# Tuning a nanobody against a BrnT family toxin

The target is a bacterial toxin of the BrnT family: MRCTFEWDEKKNLTNQKKHGISFEEAQYAFADKKKIILFDLIHSKSEKRYFCITQIKRGIITVRFTYRTKKLRIFGAAFWRAGRKKYLVR

The starting binder is a 126-residue nanobody: QVQLQESGGGLVQAGGSLRLSCAASERSLGVPAYGWFRQGPGKEREFAAAIDDVFRDTYYADSVKGRFTISRDNDKNTVYLQMNSLKPDDTAVYYCAASLILSPVLFGRAGFYAYWGQGTQVTVSS

In silico complex, binder last:
């Protein structure tokens, strides 16, 4: 992946407390060749937002991100039951 | 719904060039993946090229690498296939396709794409 990963560190800490997933862990999951990227139609207004459904050691996670000019900004990562299903049943 | 319309097909001499266009509907969908497939006489539909509209990565079948270039024009909601050094074996109906899902390992599979154009005929004569 030829991009710079970025995030708000306060959101990273909140995400770890709430979901047990760090954004450092989420960024490495983008190397998963079996990842699935979906457009977030509901939340894409002035900027395009996406879900990346990807595998880590502890299971299948869904990462919320934006991407622009080779900067990939992570703003959420969690276990998403519907996302796990999409990843496994394709 | 995404609607796709191909244009730019026609008759061309071997060694020549054509540029195919695929106009997508004017809806502001964040469609992340577009592809071109082709079906020659008596053959199965086969993958030609795809573009990842998120990272702008491109993918090509081995049979067209170095000769075909897929590109995207966001201002006109259009996907292009520039075809150079055409051969008689490139004769086919060319289809534009789109998917709401982006997966690097699935771009070559027709079943990955939910939306399809009507096709445009390309005929390469010797």
């Amino acid at each position: 992946m030829r991009c710079t990963f970025e995030w708000d560190e306060k959101k990273n800490l909140t995400n770890q407390k709430k979901h047990g997933i760090s954004f450092e862990e989420a960024q490495y999951a983008f190397a998963d060749k079996k990842k699935i990227i979906l457009f977030d139609l509901i939340h894409s207004k002035s900027e395009k937002r996406y879900f990346c459904i990807t595998q880590i050691k502890r299971g299948i996670i869904t990462v919320r991100f934006t991407y622009r000019t080779k900067k990939l900004r992570i703003f959420g990562a969690a276990f998403w039951r519907a996302g796990r299903k999409k990843y496994l049943v394709r | 719904q995404v609607q796709l319309q191909e244009s730019g097909g026609g008759l061309v001499q071997a060694g020549g060039s054509l540029r195919l266009s695929c106009a997508a509907s004017e809806r502001s969908l964040g469609v992340p993946a577009y592809g071109w497939f082709r079906q020659g006489p008596g053959k199965e539909r086969e993958f030609a090229a795809a573009i990842d509209d998120v990272f702008r990565d491109t993918y090509y079948a081995d049979s067209v690498k170095g000769r075909f270039t897929i590109s995207r024009d966001n201002d006109k909601n259009t996907v292009y296939l520039q075809m150079n050094s055409l051969k008689p074996d490139d004769t086919a109906v060319y289809y534009c396709a789109a998917s709401l899902i982006l997966s690097p390992v699935l771009f070559g599979r027709a079943g990955f794409y939910a939306y399809w154009g009507q096709g445009t005929q390309v005929t390469v004569s010797s």

The site centers on the target's strands, which offer the largely hydrophobic side chains I36, I37, L38, F39, Y50, F65, Y67 and L72. Nearby loops add M1, L41, S44, V89 and several basic residues: K33, K35, K45 and R90. Positions run sequentially along each chain, with no special antibody numbering.

At the start, the nanobody's CDR2 loop places V54 against target Y50, and F55 against target I37, F65, Y67 and L72. In CDR3, I101 rests on target L38, while L102 touches target I37 and forms a backbone-to-backbone hydrogen bond with it. S103, P104 and V105 reach toward the target's K33 and K35.

All structures and binding outcomes here are computed predictions, and none has been measured.

## Step 1: Positions 32 and 104

We begin with P to V at position 32 and P to Y at position 104. The CDR1 proline only grazes target I37, and the CDR3 proline lies against target K35.

The pair is predicted to be strongly advantageous, and both mutations carry forward. V32 now meets target Y50, and Y104 keeps the contact with K35. Binder S103 loses its hydrogen bond to the K35 backbone, and V105 eases away from target K33. Replacing rigid prolines may let the loops settle more comfortably, though neither mutation can take the credit alone.

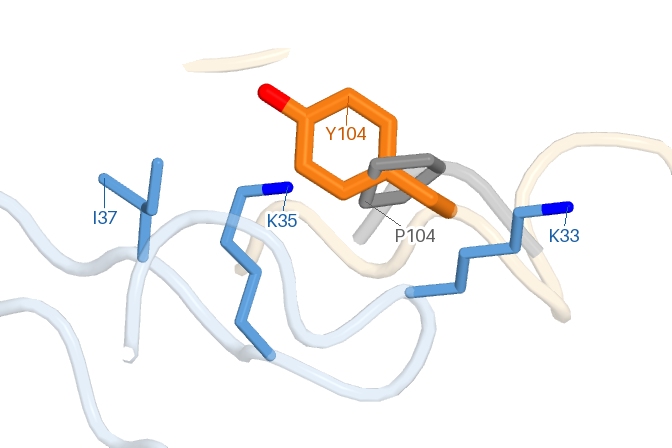
P to Y at position 104 near target K33, K35 and I37, with the old side chain in gray, the new one in orange and target residues in blue. Here and below, any dashes link polar atoms that lie close in one sampled model; the discussion ignores those that don't recur across predictions.

## Step 2: Positions 55 and 57

CDR2 gets F to Y at position 55 and D to W at position 57. F55 nestles among target M1, I37, F65, Y67 and L72, while D57 has no lasting partner.

This design comes out behind in the prediction and is dropped. W57 reaches target M1, but Y55 no longer touches F65 or L72. A polar hydroxyl may sit poorly in such a greasy patch, although the tryptophan could share the blame.

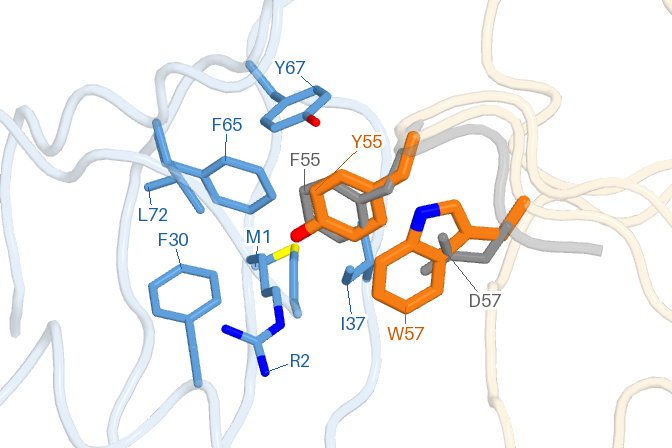
F to Y at position 55 and D to W at position 57, with target M1, I37, F65, Y67 and L72.

## Step 3: Position 30

In CDR1, we try G to N at position 30, where the glycine just brushes target F39.

The mutation is predicted to be tolerated, with no clear gain, so glycine stays. Asparagine does lie against F39, but a small polar group probably has little to offer an aromatic ring.

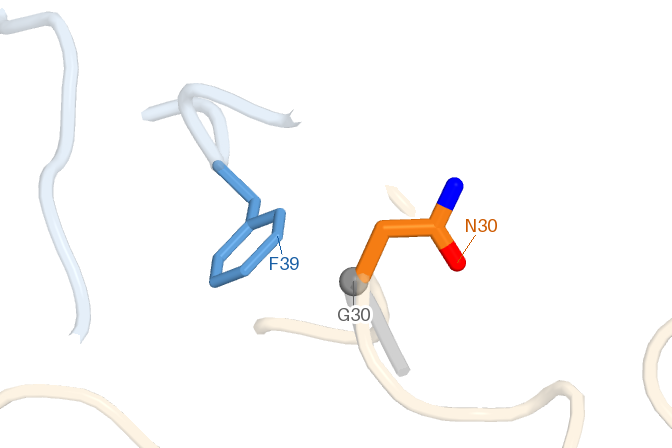
G to N at position 30, beside target F39.

## Step 4: Position 29

Next door comes L to E at position 29. The leucine leans on target F39 and L41.

The prediction is essentially unchanged, and the mutation is not kept. Glutamate holds on to L41 and lets go of F39. Since a charged residue can stand in here, leucine's hydrophobic contacts seem to contribute little.

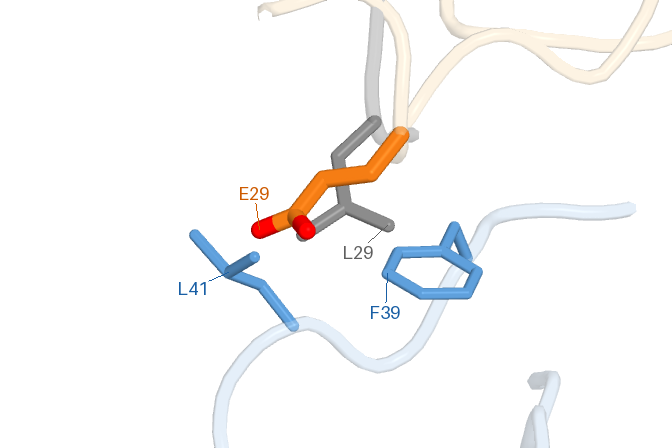
L to E at position 29, with target F39 and L41.

## Step 5: Position 54

This step makes V to Y at position 54. The CDR2 valine sits against target Y50 and F65.

The change is predicted to be severely damaging, and valine remains. The modelled complex is too uncertain to show where the tyrosine goes. One plausible reading is that a large ring cannot fit where the compact valine meets the target's aromatics.

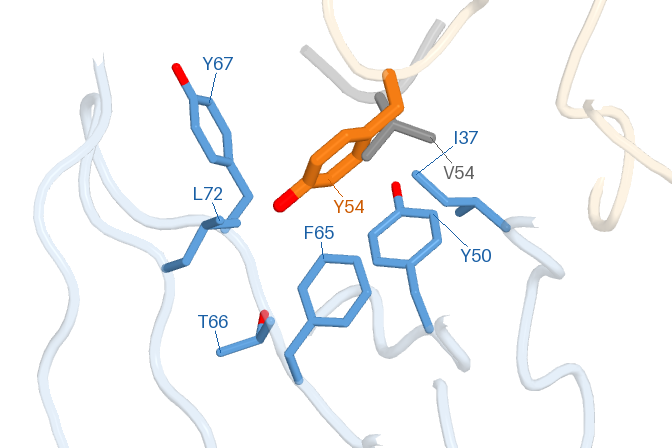
V to Y at position 54, among target I37, Y50, F65, Y67 and L72.

## Step 6: Positions 53 and 102

We combine D to R at position 53 with L to V at position 102. D53 lightly touches target Y50, and L102 meets target I37 through both side chain and backbone.

The combination falls behind in the prediction and is set aside. V102 preserves both interactions with I37, and binder I101 adds a contact with target I36. R53, however, brings a positive charge close to target K48. Repulsion is a likely cause, though the shorter side chain at 102 is not ruled out.

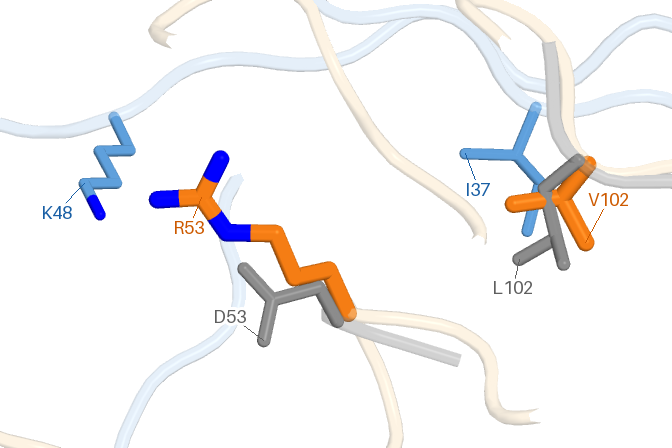
L to V at position 102 and D to R at position 53, with target I37 and K48.

## Step 7: Position 30

Now comes G to S at position 30, at the glycine that skims target F39.

Serine is predicted to be tolerated but brings no advantage, leaving the best design so far unchanged. Like asparagine, it makes contact with F39. There appears to be room for a small side chain, with little reward for filling it.

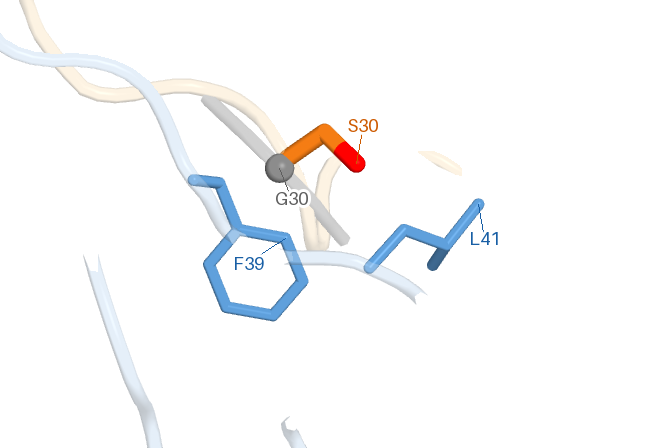
G to S at position 30, near target F39 and L41.

## Step 8: Positions 29 and 106

The mutations are L to R at position 29 and L to R at position 106. L29 rests on target F39 and L41, while L106 in CDR3 makes only glancing contact with target R90.

Together they come out ahead in the prediction, and both join the best design so far. R29 keeps F39, reaches target S44 and hydrogen-bonds to the backbone of target S44 and K45. R106 lies against R90 despite their like charges. Arginine's long reach and hydrogen-bond donors suit exposed backbone carbonyls, which may help at 29, but the two contributions cannot be separated.

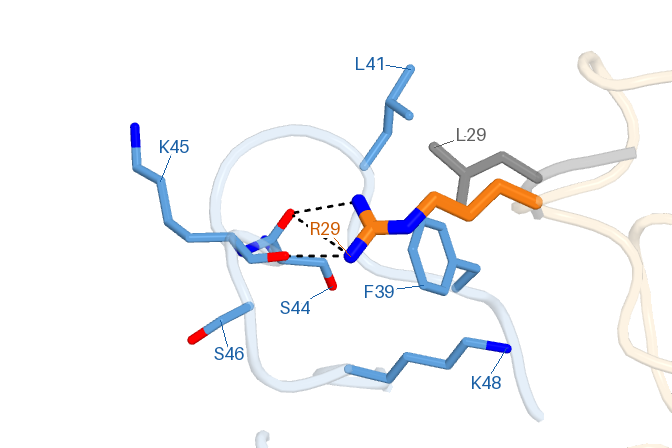
L to R at position 29, with target F39, L41, S44, K45 and K48.

## Step 9: Position 101

In CDR3, we make I to D at position 101. The isoleucine sits on target L38.

The design lands far behind in the prediction, so isoleucine stays. Aspartate still touches L38 and even forms a salt bridge with target K86. That pairing probably cannot repay the cost of pressing a charged group against a hydrophobic surface.

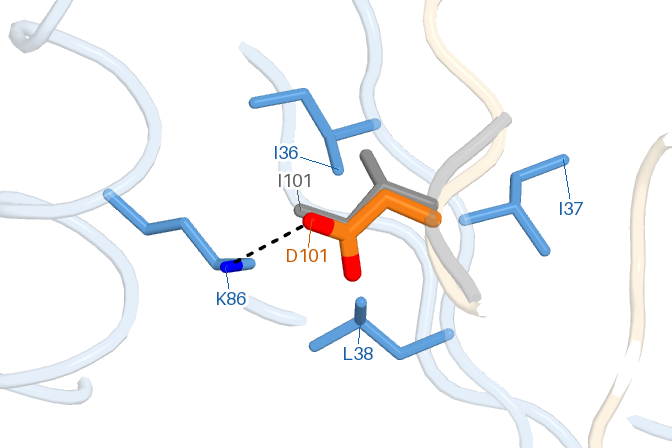
D in place of I at position 101, with target I36, I37, L38 and K86.

## Step 10: Positions 29 and 102

This step pairs R to F at position 29 with L to M at position 102. R29 touches target F39 and bonds to the backbone of target S44 and K45, while L102 lies along target I37.

The prediction comes out about level, and neither mutation is adopted. F29 trades the hydrogen bonds for packing against target F39 and L41. M102 keeps the backbone bond to I37 but loses the side-chain contact, and binder V105 picks up target K34. Arginine's hydrogen bonds therefore look replaceable, unless the other changes mask their loss.

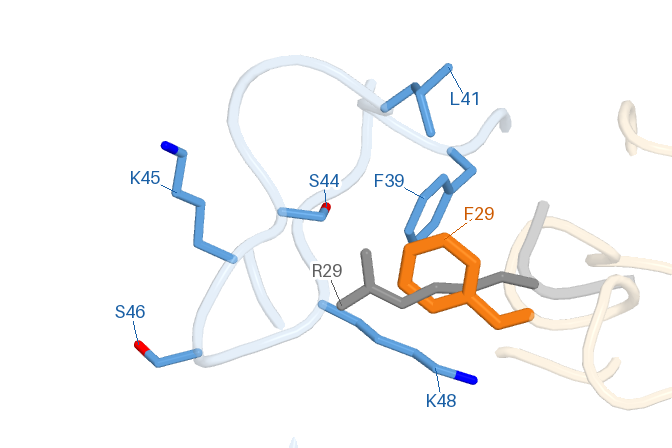
R to F at position 29, with target F39, L41, S44 and K45.

## Step 11: Positions 104 and 105

Next are Y to V at position 104 and V to L at position 105. Y104 lies against target K35, and V105 hardly reaches target K33.

The pair is predicted to be tolerated, without improving on the best design so far, and is not retained. V104 has no steady partner, while L105 meets target K33 and K34. Either the gain offsets the loss, or these lysine contacts count for little.

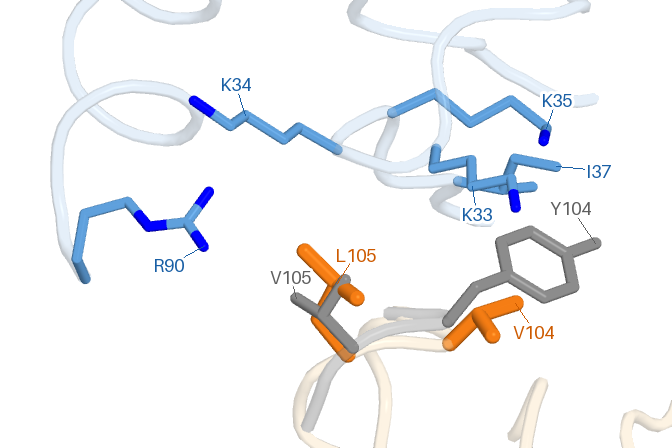
V to L at position 105 and Y to V at position 104, with target K33, K34 and K35.

## Step 12: Positions 55 and 105

We try F to L at position 55 and V to M at position 105. F55 occupies the patch formed by target M1, I37, F65, Y67 and L72, and V105 grazes target K33.

This is predicted to be heavily damaging, and both are discarded. L55 loses F65 and L72, just as tyrosine did. New contacts do not rescue the design: binder M105 meets target K34, V54 meets target I37, and R29 touches and hydrogen-bonds to target K48. Leucine probably underfills the patch, although the methionine's effect is not isolated.

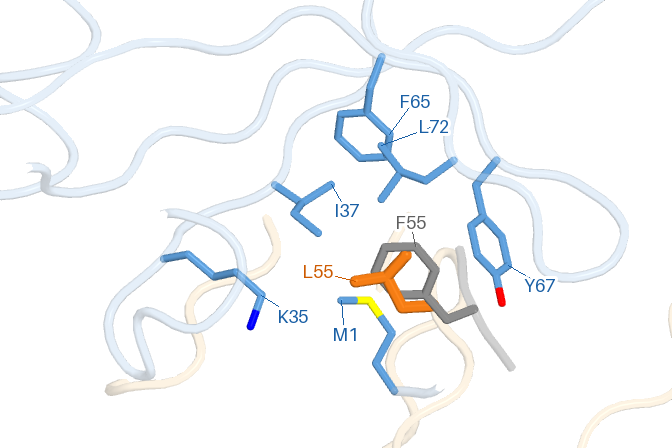
F to L at position 55, among target M1, I37, F65, Y67 and L72.

## Step 13: Position 30

G to N at position 30 returns, now with arginines at 29 and 106. The glycine still makes only faint contact with target F39.

Predicted binding barely moves, so glycine remains. N30 touches F39 and binder R29 gains target K48, but neither contact seems to add much.

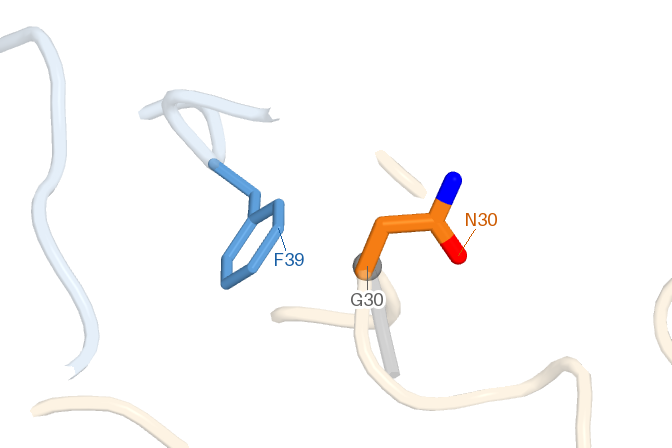
G to N at position 30, next to target F39.

## Step 14: Positions 28 and 104

Here we make S to A at position 28 and Y to V at position 104. S28 in CDR1 has no consistent target contact, while Y104 rests on target K35.

The result is a predicted tie, and the pair is not carried forward. Neither new residue steadily engages the target. With nothing visibly compensating, tyrosine's contact with K35 looks dispensable, hinting that the gain in step 1 owes more to V32 or to removing the prolines.

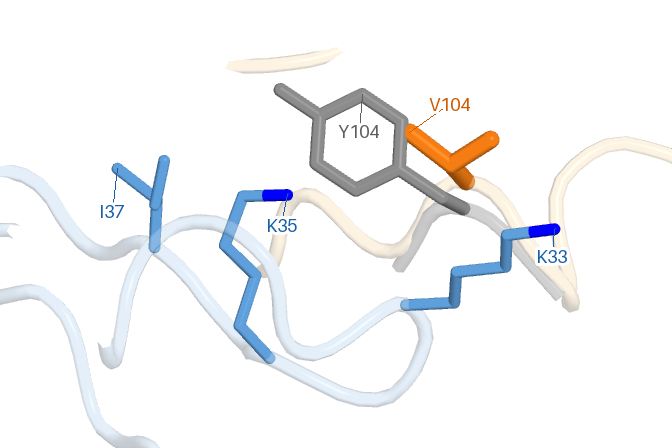
Y to V at position 104, near target K33, K35 and I37.

## Step 15: Position 104

This time the mutation is Y to W at position 104, replacing the ring that lies on target K35.

Tryptophan is predicted to be advantageous and becomes part of the best design so far. It keeps K35 and also reaches target I37. Valine and tyrosine both fall short of that hydrophobic residue, which may explain why they perform alike while the larger ring does better.

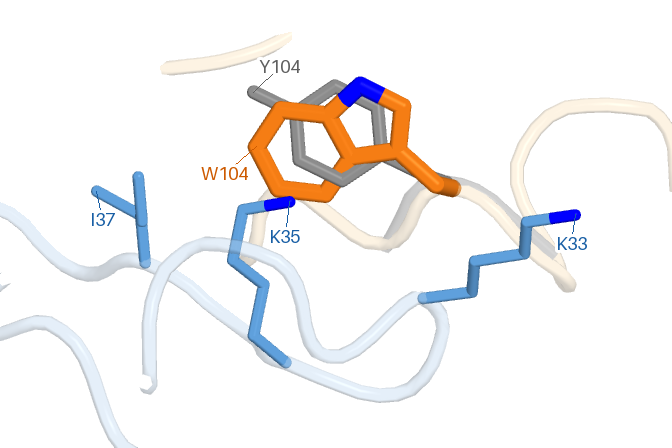
Y to W at position 104, with target K33, K35 and I37.

## Step 16: Positions 29 and 54

We pair R to N at position 29 with V to L at position 54. R29 spans target F39, S44 and the K45 backbone, and V54 sits on target Y50.

The design comes out behind in the prediction and is dropped. N29 merely skims target L41. L54 spreads across target I37, Y50, F65 and Y67, but binder F55 loses F65 and binder V32 loses target F39. Leucine may be crowding its neighbors, though the lost contacts at 29 could matter too.

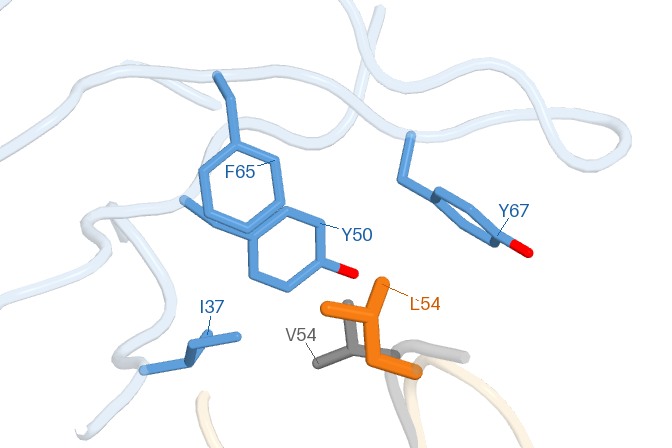
V to L at position 54, among target I37, Y50, F65 and Y67.

## Step 17: Position 102

The mutation is L to Y at position 102. The leucine touches target I37 and shares a backbone hydrogen bond with it.

Tyrosine is predicted to be damaging, so leucine stays. Y102 maintains both interactions, but binder W104 loses its hold on target K35 and I37. The two bulky rings probably compete for the same space.

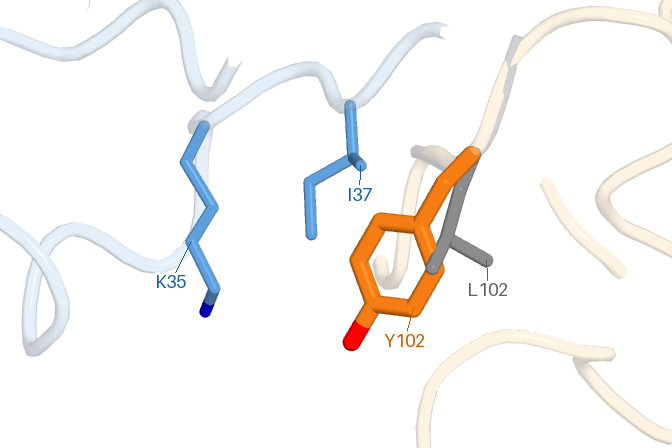
L to Y at position 102, with target K35 and I37.

## What this target wants from a binder

The best design overall comes from step 15: QVQLQESGGGLVQAGGSLRLSCAASERSRGVVAYGWFRQGPGKEREFAAAIDDVFRDTYYADSVKGRFTISRDNDKNTVYLQMNSLKPDDTAVYYCAASLILSWVRFGRAGFYAYWGQGTQVTVSS

It carries R29, V32, W104 and R106, has a confidently modelled interface and comes out far ahead of the starting nanobody in the prediction.

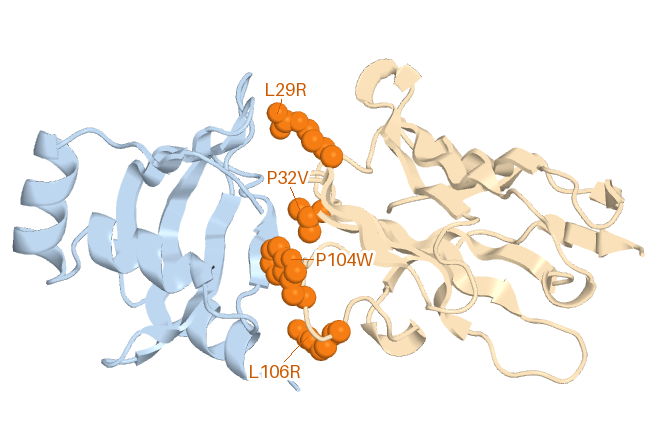
The final complex, with the target in pale blue, the binder in pale orange and side chains that differ from the start as orange spheres.

The predictions favor a closely fitted hydrophobic core. In CDR2, that means a compact valine at 54 against target Y50, and phenylalanine at 55 against target M1, I37, F65 and Y67. In CDR3, it means isoleucine at 101 on target I36 and L38, a medium-sized hydrophobic residue at 102 with its backbone bonded to target I37, and tryptophan at 104 bridging target K35 and I37.

In CDR1, the favored design places V32 on target F39 and Y50, and R29 toward the backbone of target S44 and K45. Each arrives with a partner mutation, so its own worth is uncertain. The same goes for R106, which has no steady contact in the final model. Positions 29 and 30 look comparatively forgiving.

The predictions argue against a large ring at 54 or 102 and a negative charge at 101. Less directly, they discourage replacing F55 or putting a positive charge at 53, near target K48. An added contact appears most useful when it extends the hydrophobic core without displacing its neighbors.